# Designing a minibinder for a putative gamma-glutamylcyclotransferase from Chlorellaceae

Target sequence: MVVLPSRSGIDLGSERLRHRFTIGWALMTDIFVYGTLQYPEVLRALIGRVPDLTPATLTGYRRYCVSQQVFPAIIPGEADDSVKGYTLYGLNAHEVKVMDEFESEEYVKTAGAVLNAETGRPESVLYYVWHPSLESQLERRSWSPEAFREQHLQAYTKMCIEFAAELRSRAQW

Starting binder: DEEEELERLIERIAEELEREFEESGPSTFEELYEVYKRFVKRQIERHPFFSSPSARSELYRALWRVLKRKFFALR

The two are predicted to dock like this:
């Protein structure tokens, strides 16, 4: 399979590259984020940039607090449940690997669609769903993005900076 | 098998770090991170498994879960 590079020169609008872009999905990825990864400070700390982003809604899921933690998780809910967040566009393979390592084994990377809040149209994305075996670690209360920003974002960002620095120091990173 | 042996070792090491953190009073992230760094260094030096980069990555992953839990769970 031809690997589509993460570099400029590959355009999503190119008819000639449409098949390769689809086949090379693992190299250029759009990810819906709904928790701590939606903050520019955290993204900058983890992957060194803030990708293009647009408000979006994921239907059929609910977002809960994780017990004893400042970050949230989502699990499947009723059909009319939804989660607001952002789609991050054009992540390269390394950036996805960093995000996967940050979310670790507690989340399952899942394929699905979100509704773009600006266009009203569905978009194919990946997102992180709480591992079903860990459901008992969720609290039955909604997670507040505003409370997190006010109370935890600065300290969380410092942690993310150290996480990313350690990750870069590992062999094979 | 060696994979199961590594998993059990990492679980034991993670439990040891949890105990070290529980013995501390309230702490800043910087204080917890310094304890973590010294602890990780000792474990890598003590156990031949961690000469392997993939084994070290699994250790880091497990211990970061412990560090995050301690820092945020105690508010």
């Amino acid at each position: 399979m031809v690997v589509l590079p993460s570099r400029s020169g590959i355009d999503l609008g190119s008819e000639r590259l449409r098949h390769r872009f689809t086949i090379g999905w693992a190299l250029m990825t759009d990810i819906f984020v709904y928790g701590t990864l939606q903050y520019p400070e955290v993204l900058r700390a983890l992957i060194g940039r803030v990708p293009d982003l647009t408000p979006a809604t994921l239907t059929g899921y609910r977002r809960y607090c994780v017990s004893q933690q400042v970050f949230p998780a989502i699990i499947p809910g009723e059909a009319d449940d939804s989660v607001k967040g952002y789609t991050l566009y054009g992540l390269n393979a390394h950036e996805v690997k960093v995000m996967d390592e940050f979310e670790s084994e507690e989340y399952v990377k899942t394929a699905g669609a979100v509704l773009n809040a600006e266009t009203g149209r569905p978009e194919s994305v990946l997102y992180y769903v709480w591992h079903p075996s860990l459901e008992s670690q969720l609290e039955r209360r909604s997670w507040s993005p505003e409370a997190f920003r006010e109370q935890h974002l600065q300290a969380y960002t410092k942690m993310c900076i150290e996480f990313a620095a350690e990750l870069r120091s590992r062999a094979q990173w | 098998d060696e994979e199961e042996e590594l998993e059990r070792l990492i679980e034991r090491i993670a439990e040891e770090l949890e105990r070290e953190f529980e013995e501390s009073g309230p702490s800043t992230f910087e204080e917890l991170y310094e304890v973590y760094k010294r602890f990780v260094k000792r474990q890598i030096e003590r156990h031949p498994f961690f000469s392997s980069p993939s084994a070290r990555s699994e250790l880091y992953r497990a211990l970061w879960r412990v560090l995050k839990r301690k820092f945020f769970a105690l508010r």

Every structure and binding effect described here is a computer prediction, not a measurement.

## Helix 3 and its neighbours

How does p.Glu30Met + p.Lys68Leu compare with the starting binder, the first incumbent (best design so far)?

Result: It is predicted to bind much more weakly, with no reliable pose. Originally, binder Glu30 (helix 2) grazes target Lys158, and Lys68 (helix 3) rests against target Met159. Both charges disappear, and either could matter.

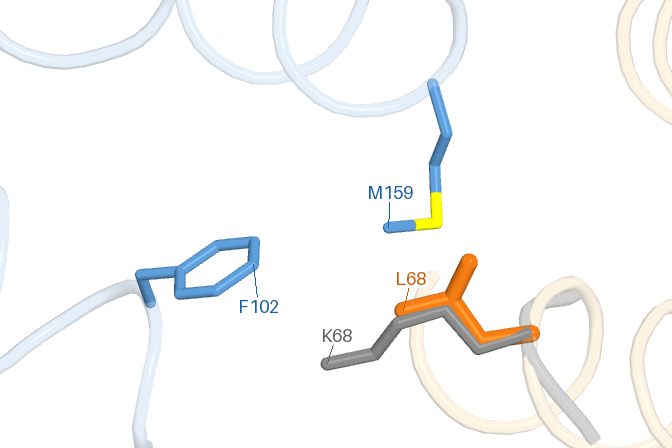
p.Lys68Leu overlaid on the earlier pose near Phe102 and Met159, with the old side chain gray, the new one orange and target residues blue. Dashes in these pictures mark polar contacts in a single prediction; the text follows the consensus of the predictions, so the two can differ.

What does p.Tyr60Ile + p.Ala73Asn do?

Result: The design is predicted to bind more weakly, and its placement is uncertain. In the incumbent's helix 3, Tyr60 lies against target Glu166 and Arg170, while Ala73 just reaches target Gln68. These contacts do not reveal which mutation is responsible.

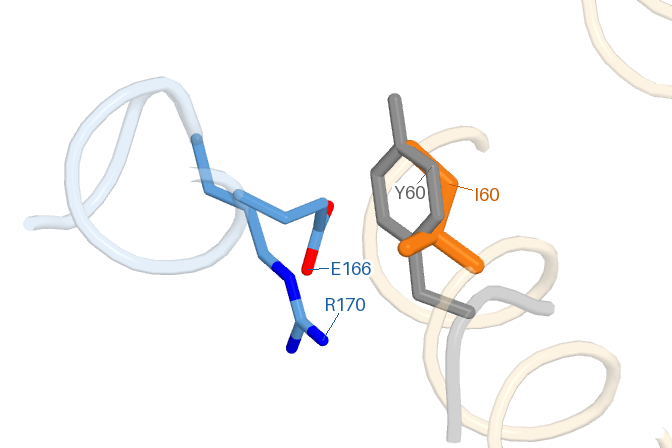
p.Tyr60Ile with target Glu166 and Arg170.

What follows from p.Tyr60Gly + p.Phe72Gly?

Result: This design is predicted to bind more tightly and becomes the incumbent. Binder Gly60 hydrogen-bonds to target Arg170 through its backbone, while Gly72 gives up phenylalanine's packing on target Val70, Tyr156 and Met159. Binder Val40 and Ile44 now reach target Trp173, and binder Arg56 bonds to the backbone of target Ala171. Removing two bulky rings may let the helices settle differently.

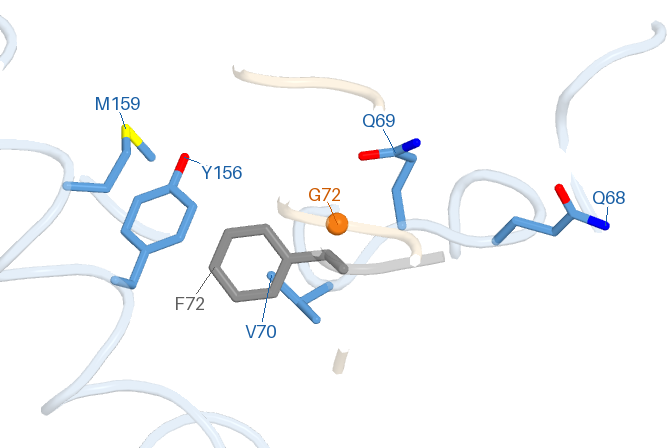
p.Phe72Gly with target Gln68, Gln69, Val70, Tyr156 and Met159.

How does the new incumbent respond to p.Lys68Asn + p.Phe71Val?

Result: It is expected to bind far more weakly, and no dependable pose emerges. In the incumbent, Lys68 lies along target Phe71, Phe102 and Met159 and hydrogen-bonds to the Phe102 backbone. The binder's own Phe71 covers target Ala155, Tyr156 and Met159. Shorter side chains probably cannot span this hydrophobic patch.

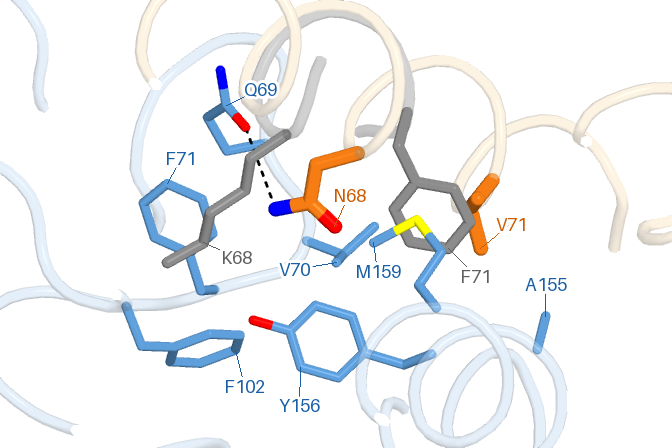
p.Lys68Asn + p.Phe71Val with target Phe71, Phe102, Ala155, Tyr156 and Met159.

What is the effect of p.Gly60Tyr + p.Arg69Leu?

Result: The model has it binding much more weakly. Binder Leu69 keeps arginine's backbone bond to target Gln69. Binder Tyr60 again packs against target Glu166 and Arg170, but the contacts with target Trp173 and Ala171 vanish. This suggests that a ring at 60 holds the binder away from them, although the second mutation may contribute.

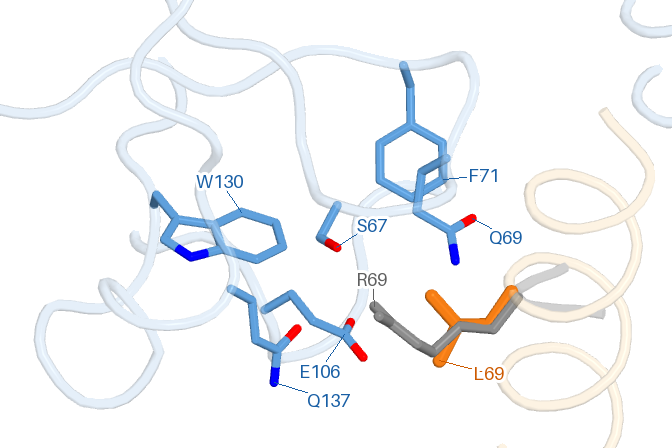
p.Arg69Leu with target Gln69, Phe71 and Glu106.

How does p.Phe29Leu + p.Lys68Arg fare?

Result: It is predicted to bind more weakly. Binder Leu29, in helix 2, keeps target Lys158 and Met159 but loses Glu162. Binder Arg68 forms salt bridges with target Glu103 and Glu106 yet leaves Met159, and the contacts with target Trp173 and Ala171 disappear. The new charge pairs apparently cannot repay the lost packing.

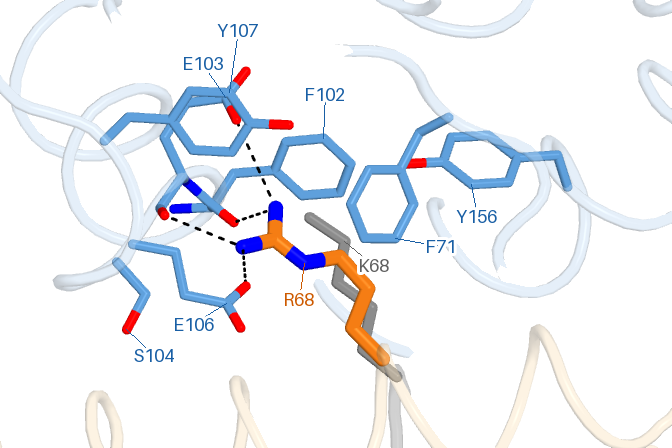
p.Lys68Arg with target Phe71, Phe102, Glu103 and Glu106.

What about p.Arg65His + p.Lys68Tyr?

Result: Modelling suggests it binds far more weakly, without settling on a pose. The incumbent's Arg65 touches target Ser104 and pairs with Glu105. Histidine is shorter and mostly neutral, and a rigid tyrosine may fit poorly where binder Lys68 reaches toward the target backbone.

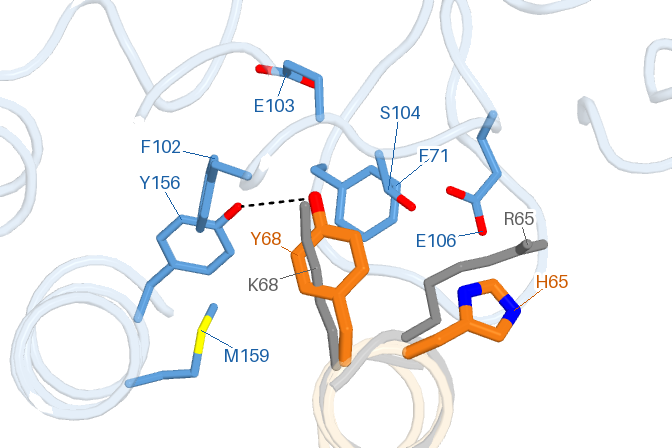
p.Arg65His + p.Lys68Tyr with target Phe102, Ser104, Glu106 and Met159.

## The face meeting target Met159 to Trp173

What happens with p.Ser57Asp + p.Trp64Phe, both in helix 3?

Result: The pair is predicted to bind more tightly and is carried forward. Binder Ser57 only brushes target Arg170, whereas Asp57 forms a salt bridge with it. Binder Phe64 retains tryptophan's packing on target Met159, Phe163 and Glu166 but not Glu162. The bridge may explain the gain, even though binder Arg61 now sits near the like-charged Arg170.

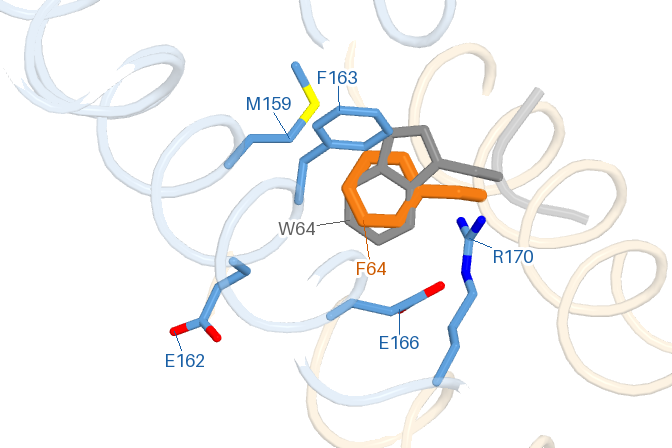
p.Trp64Phe with target Met159, Glu162, Phe163, Glu166 and Arg170.

Where does p.Tyr36Asn + p.Phe64Asn stand against this incumbent?

Result: It is computed to bind much more weakly, with no trustworthy pose. The incumbent's Tyr36, in helix 2, both packs against and hydrogen-bonds to target Glu166. Asparagine probably lacks that reach, and at binder position 64 it offers a small polar group to the greasy target Met159 and Phe163.

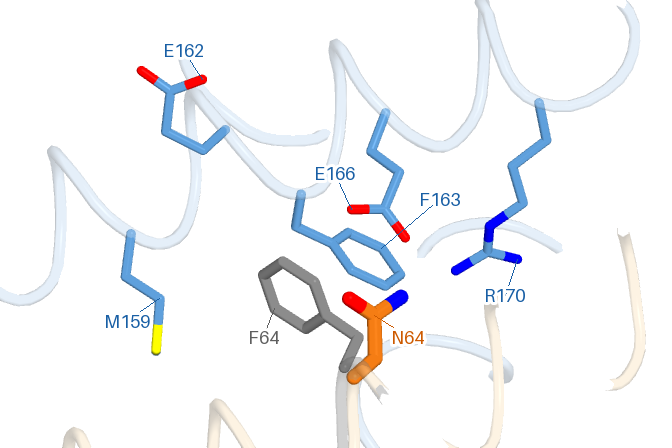
p.Phe64Asn overlaid on the earlier pose with target Met159, Phe163 and Glu166.

How does p.Ile44Leu + p.Phe71Tyr perform?

Result: This variant is expected to bind far more weakly. Binder Leu44, in helix 2, still touches target Trp173. Binder Tyr71 keeps target Ala155 and Met159 but loses Val70 and Tyr156, perhaps because its added hydroxyl displaces the ring.

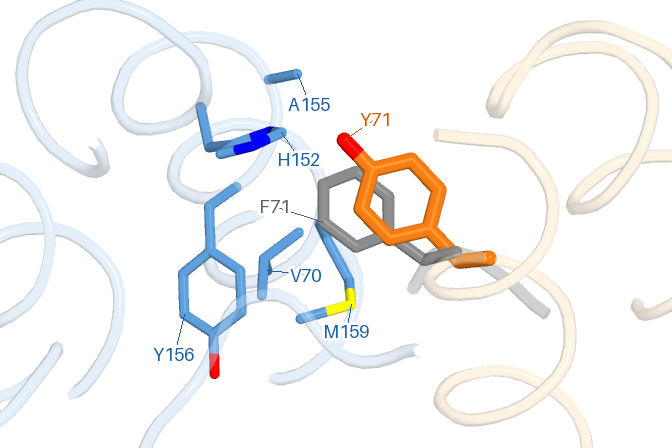
p.Phe71Tyr with target Val70, Ala155, Tyr156 and Met159.

What comes of p.Tyr36Gly + p.Arg65Lys?

Result: The prediction is that it binds much more weakly, and its pose is unresolved. Glycine removes the binder side chain that meets target Glu166 and may loosen helix 2. Lysine keeps the charge that binder Arg65 offers target Glu105, so position 36 is the likelier cause.

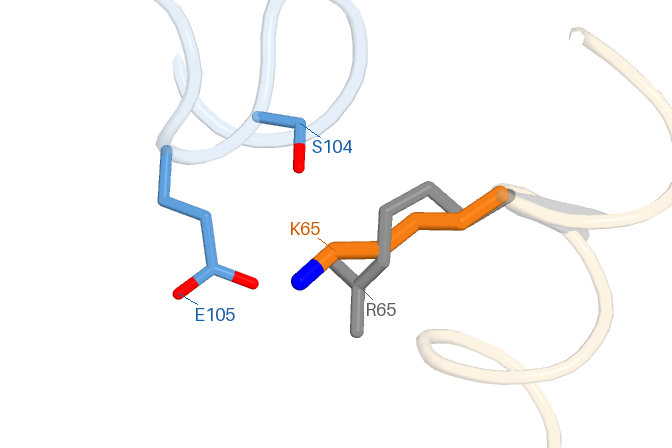
p.Arg65Lys overlaid on the earlier pose with target Ser104 and Glu105.

## Around target Val70, Ala155 and Lys158

What does p.Arg69Tyr + p.Phe71Tyr bring?

Result: It is predicted to bind more weakly. Binder Arg69 makes only glancing contact, whereas Tyr69 packs on target Gln69, Phe71 and Glu106. However, binder Tyr71 retains only target Ala155, and binder Glu30 loses its salt bridge to target Lys158. These losses seem to outweigh the added packing.

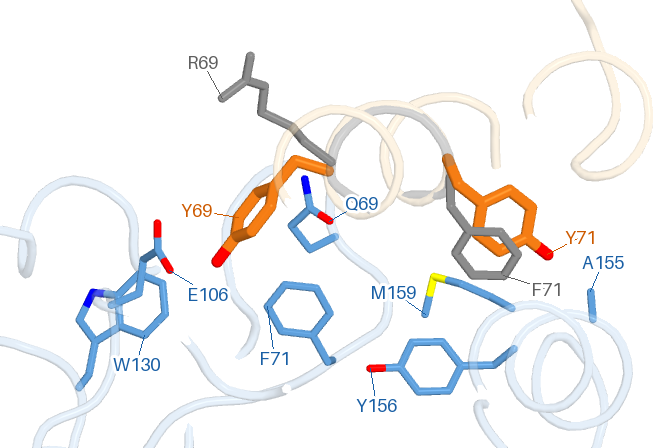
p.Arg69Tyr + p.Phe71Tyr with target Gln69, Phe71, Glu106 and Ala155.

How does p.Phe29Arg + p.Glu30Met affect binding?

Result: The design is modelled as binding far more weakly, with no convincing pose. The incumbent's Phe29 covers target Lys158, Met159 and Glu162. The mutations put a positive charge near Lys158 while removing its acidic partner, plausibly trading attraction for repulsion.

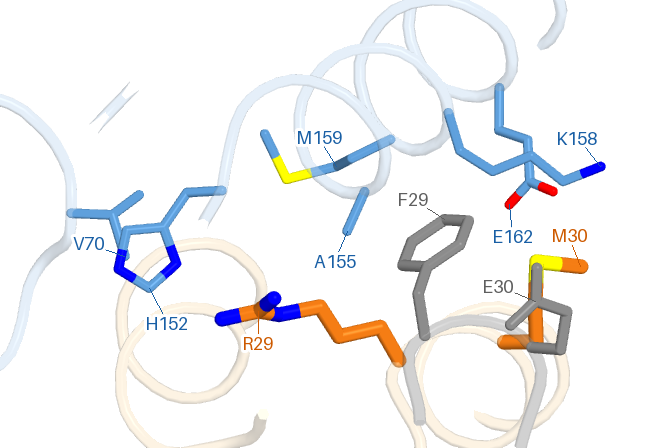
p.Phe29Arg + p.Glu30Met with target Lys158, Met159 and Glu162.

And p.Tyr33His + p.Phe71Tyr?

Result: It is expected to bind more weakly. Binder His33, in helix 2, still touches target Glu162 but lacks tyrosine's hydrogen bond to it. Binder Tyr71 again misses target Val70 and Tyr156. This recurring loss points to a poor fit, though the mutation is never tested alone.

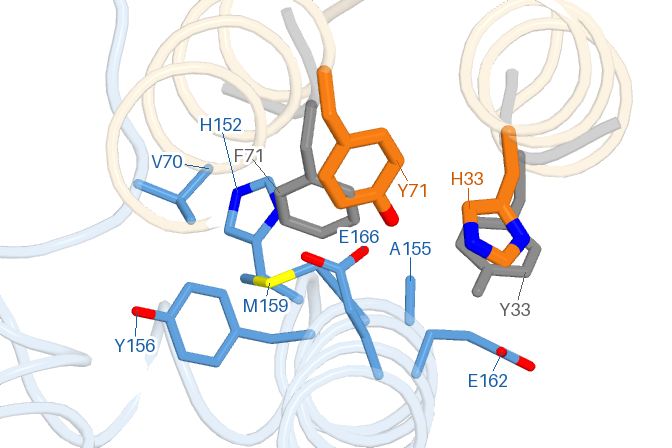
p.Tyr33His + p.Phe71Tyr with target Val70, Tyr156, Met159 and Glu162.

How does p.Glu30Asp + p.Ala73Asn compare?

Result: It is predicted to bind more tightly and replaces the incumbent. Binder Asp30 keeps the salt bridge to target Lys158 with a shorter side chain, and Asn73 only skims target Gln68 and Gln69. Such similar contacts leave the gain unexplained.

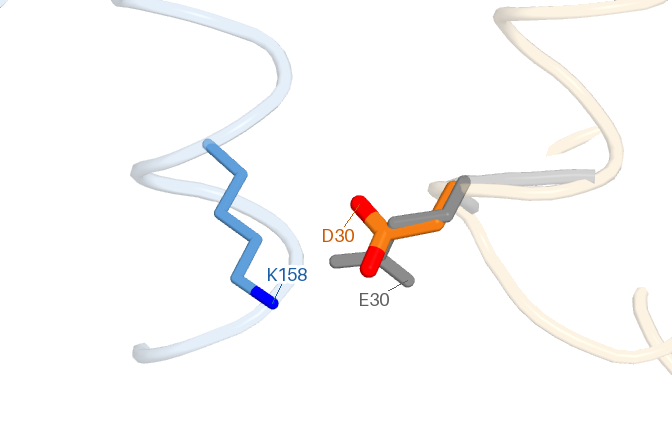
p.Glu30Asp with target Lys158.

## What this target wants from a binder

The best design carries p.Glu30Asp + p.Ser57Asp + p.Tyr60Gly + p.Trp64Phe + p.Phe72Gly + p.Ala73Asn. It is predicted to bind much more tightly than the starting binder, with a confidently modelled interface.

Its sequence: DEEEELERLIERIAEELEREFEESGPSTFDELYEVYKRFVKRQIERHPFFSSPSARDELGRALFRVLKRKFGNLR

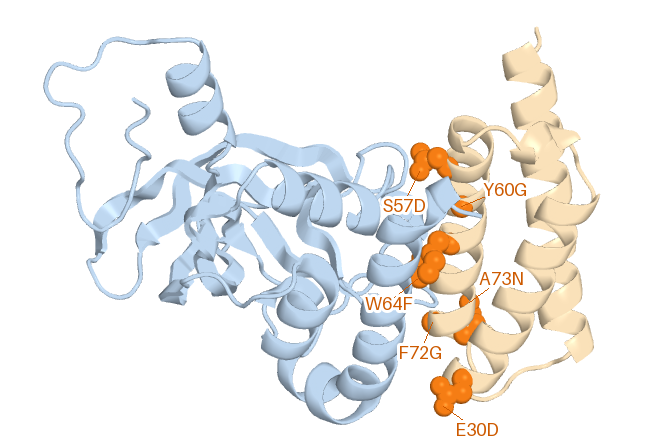
The whole final complex, with the target pale blue, the binder pale orange and side chains that differ from the start as orange spheres.

Because mutations come in pairs, preferences at single positions are inferences. The predictions favor a hydrophobic centre, with binder Phe29, Phe64 and Phe71 gathered around target Met159. Binder Lys68 joins them, its long chain packing there while it hydrogen-bonds to the backbone of target Phe102.

Around that centre, they favor binder Tyr33 and Tyr36 bonding to target Glu162 and Glu166, and acids at binder positions 30 and 57 facing target Lys158 and Arg170. Glycines at binder positions 60 and 72 accompany a fit in which binder Val40 and Ile44 reach target Trp173.

The predictions disfavor binder designs that replace Lys68 or Phe29, shrink Tyr36, put asparagine at 64, restore the ring at 60, or swap Phe71 for valine or tyrosine.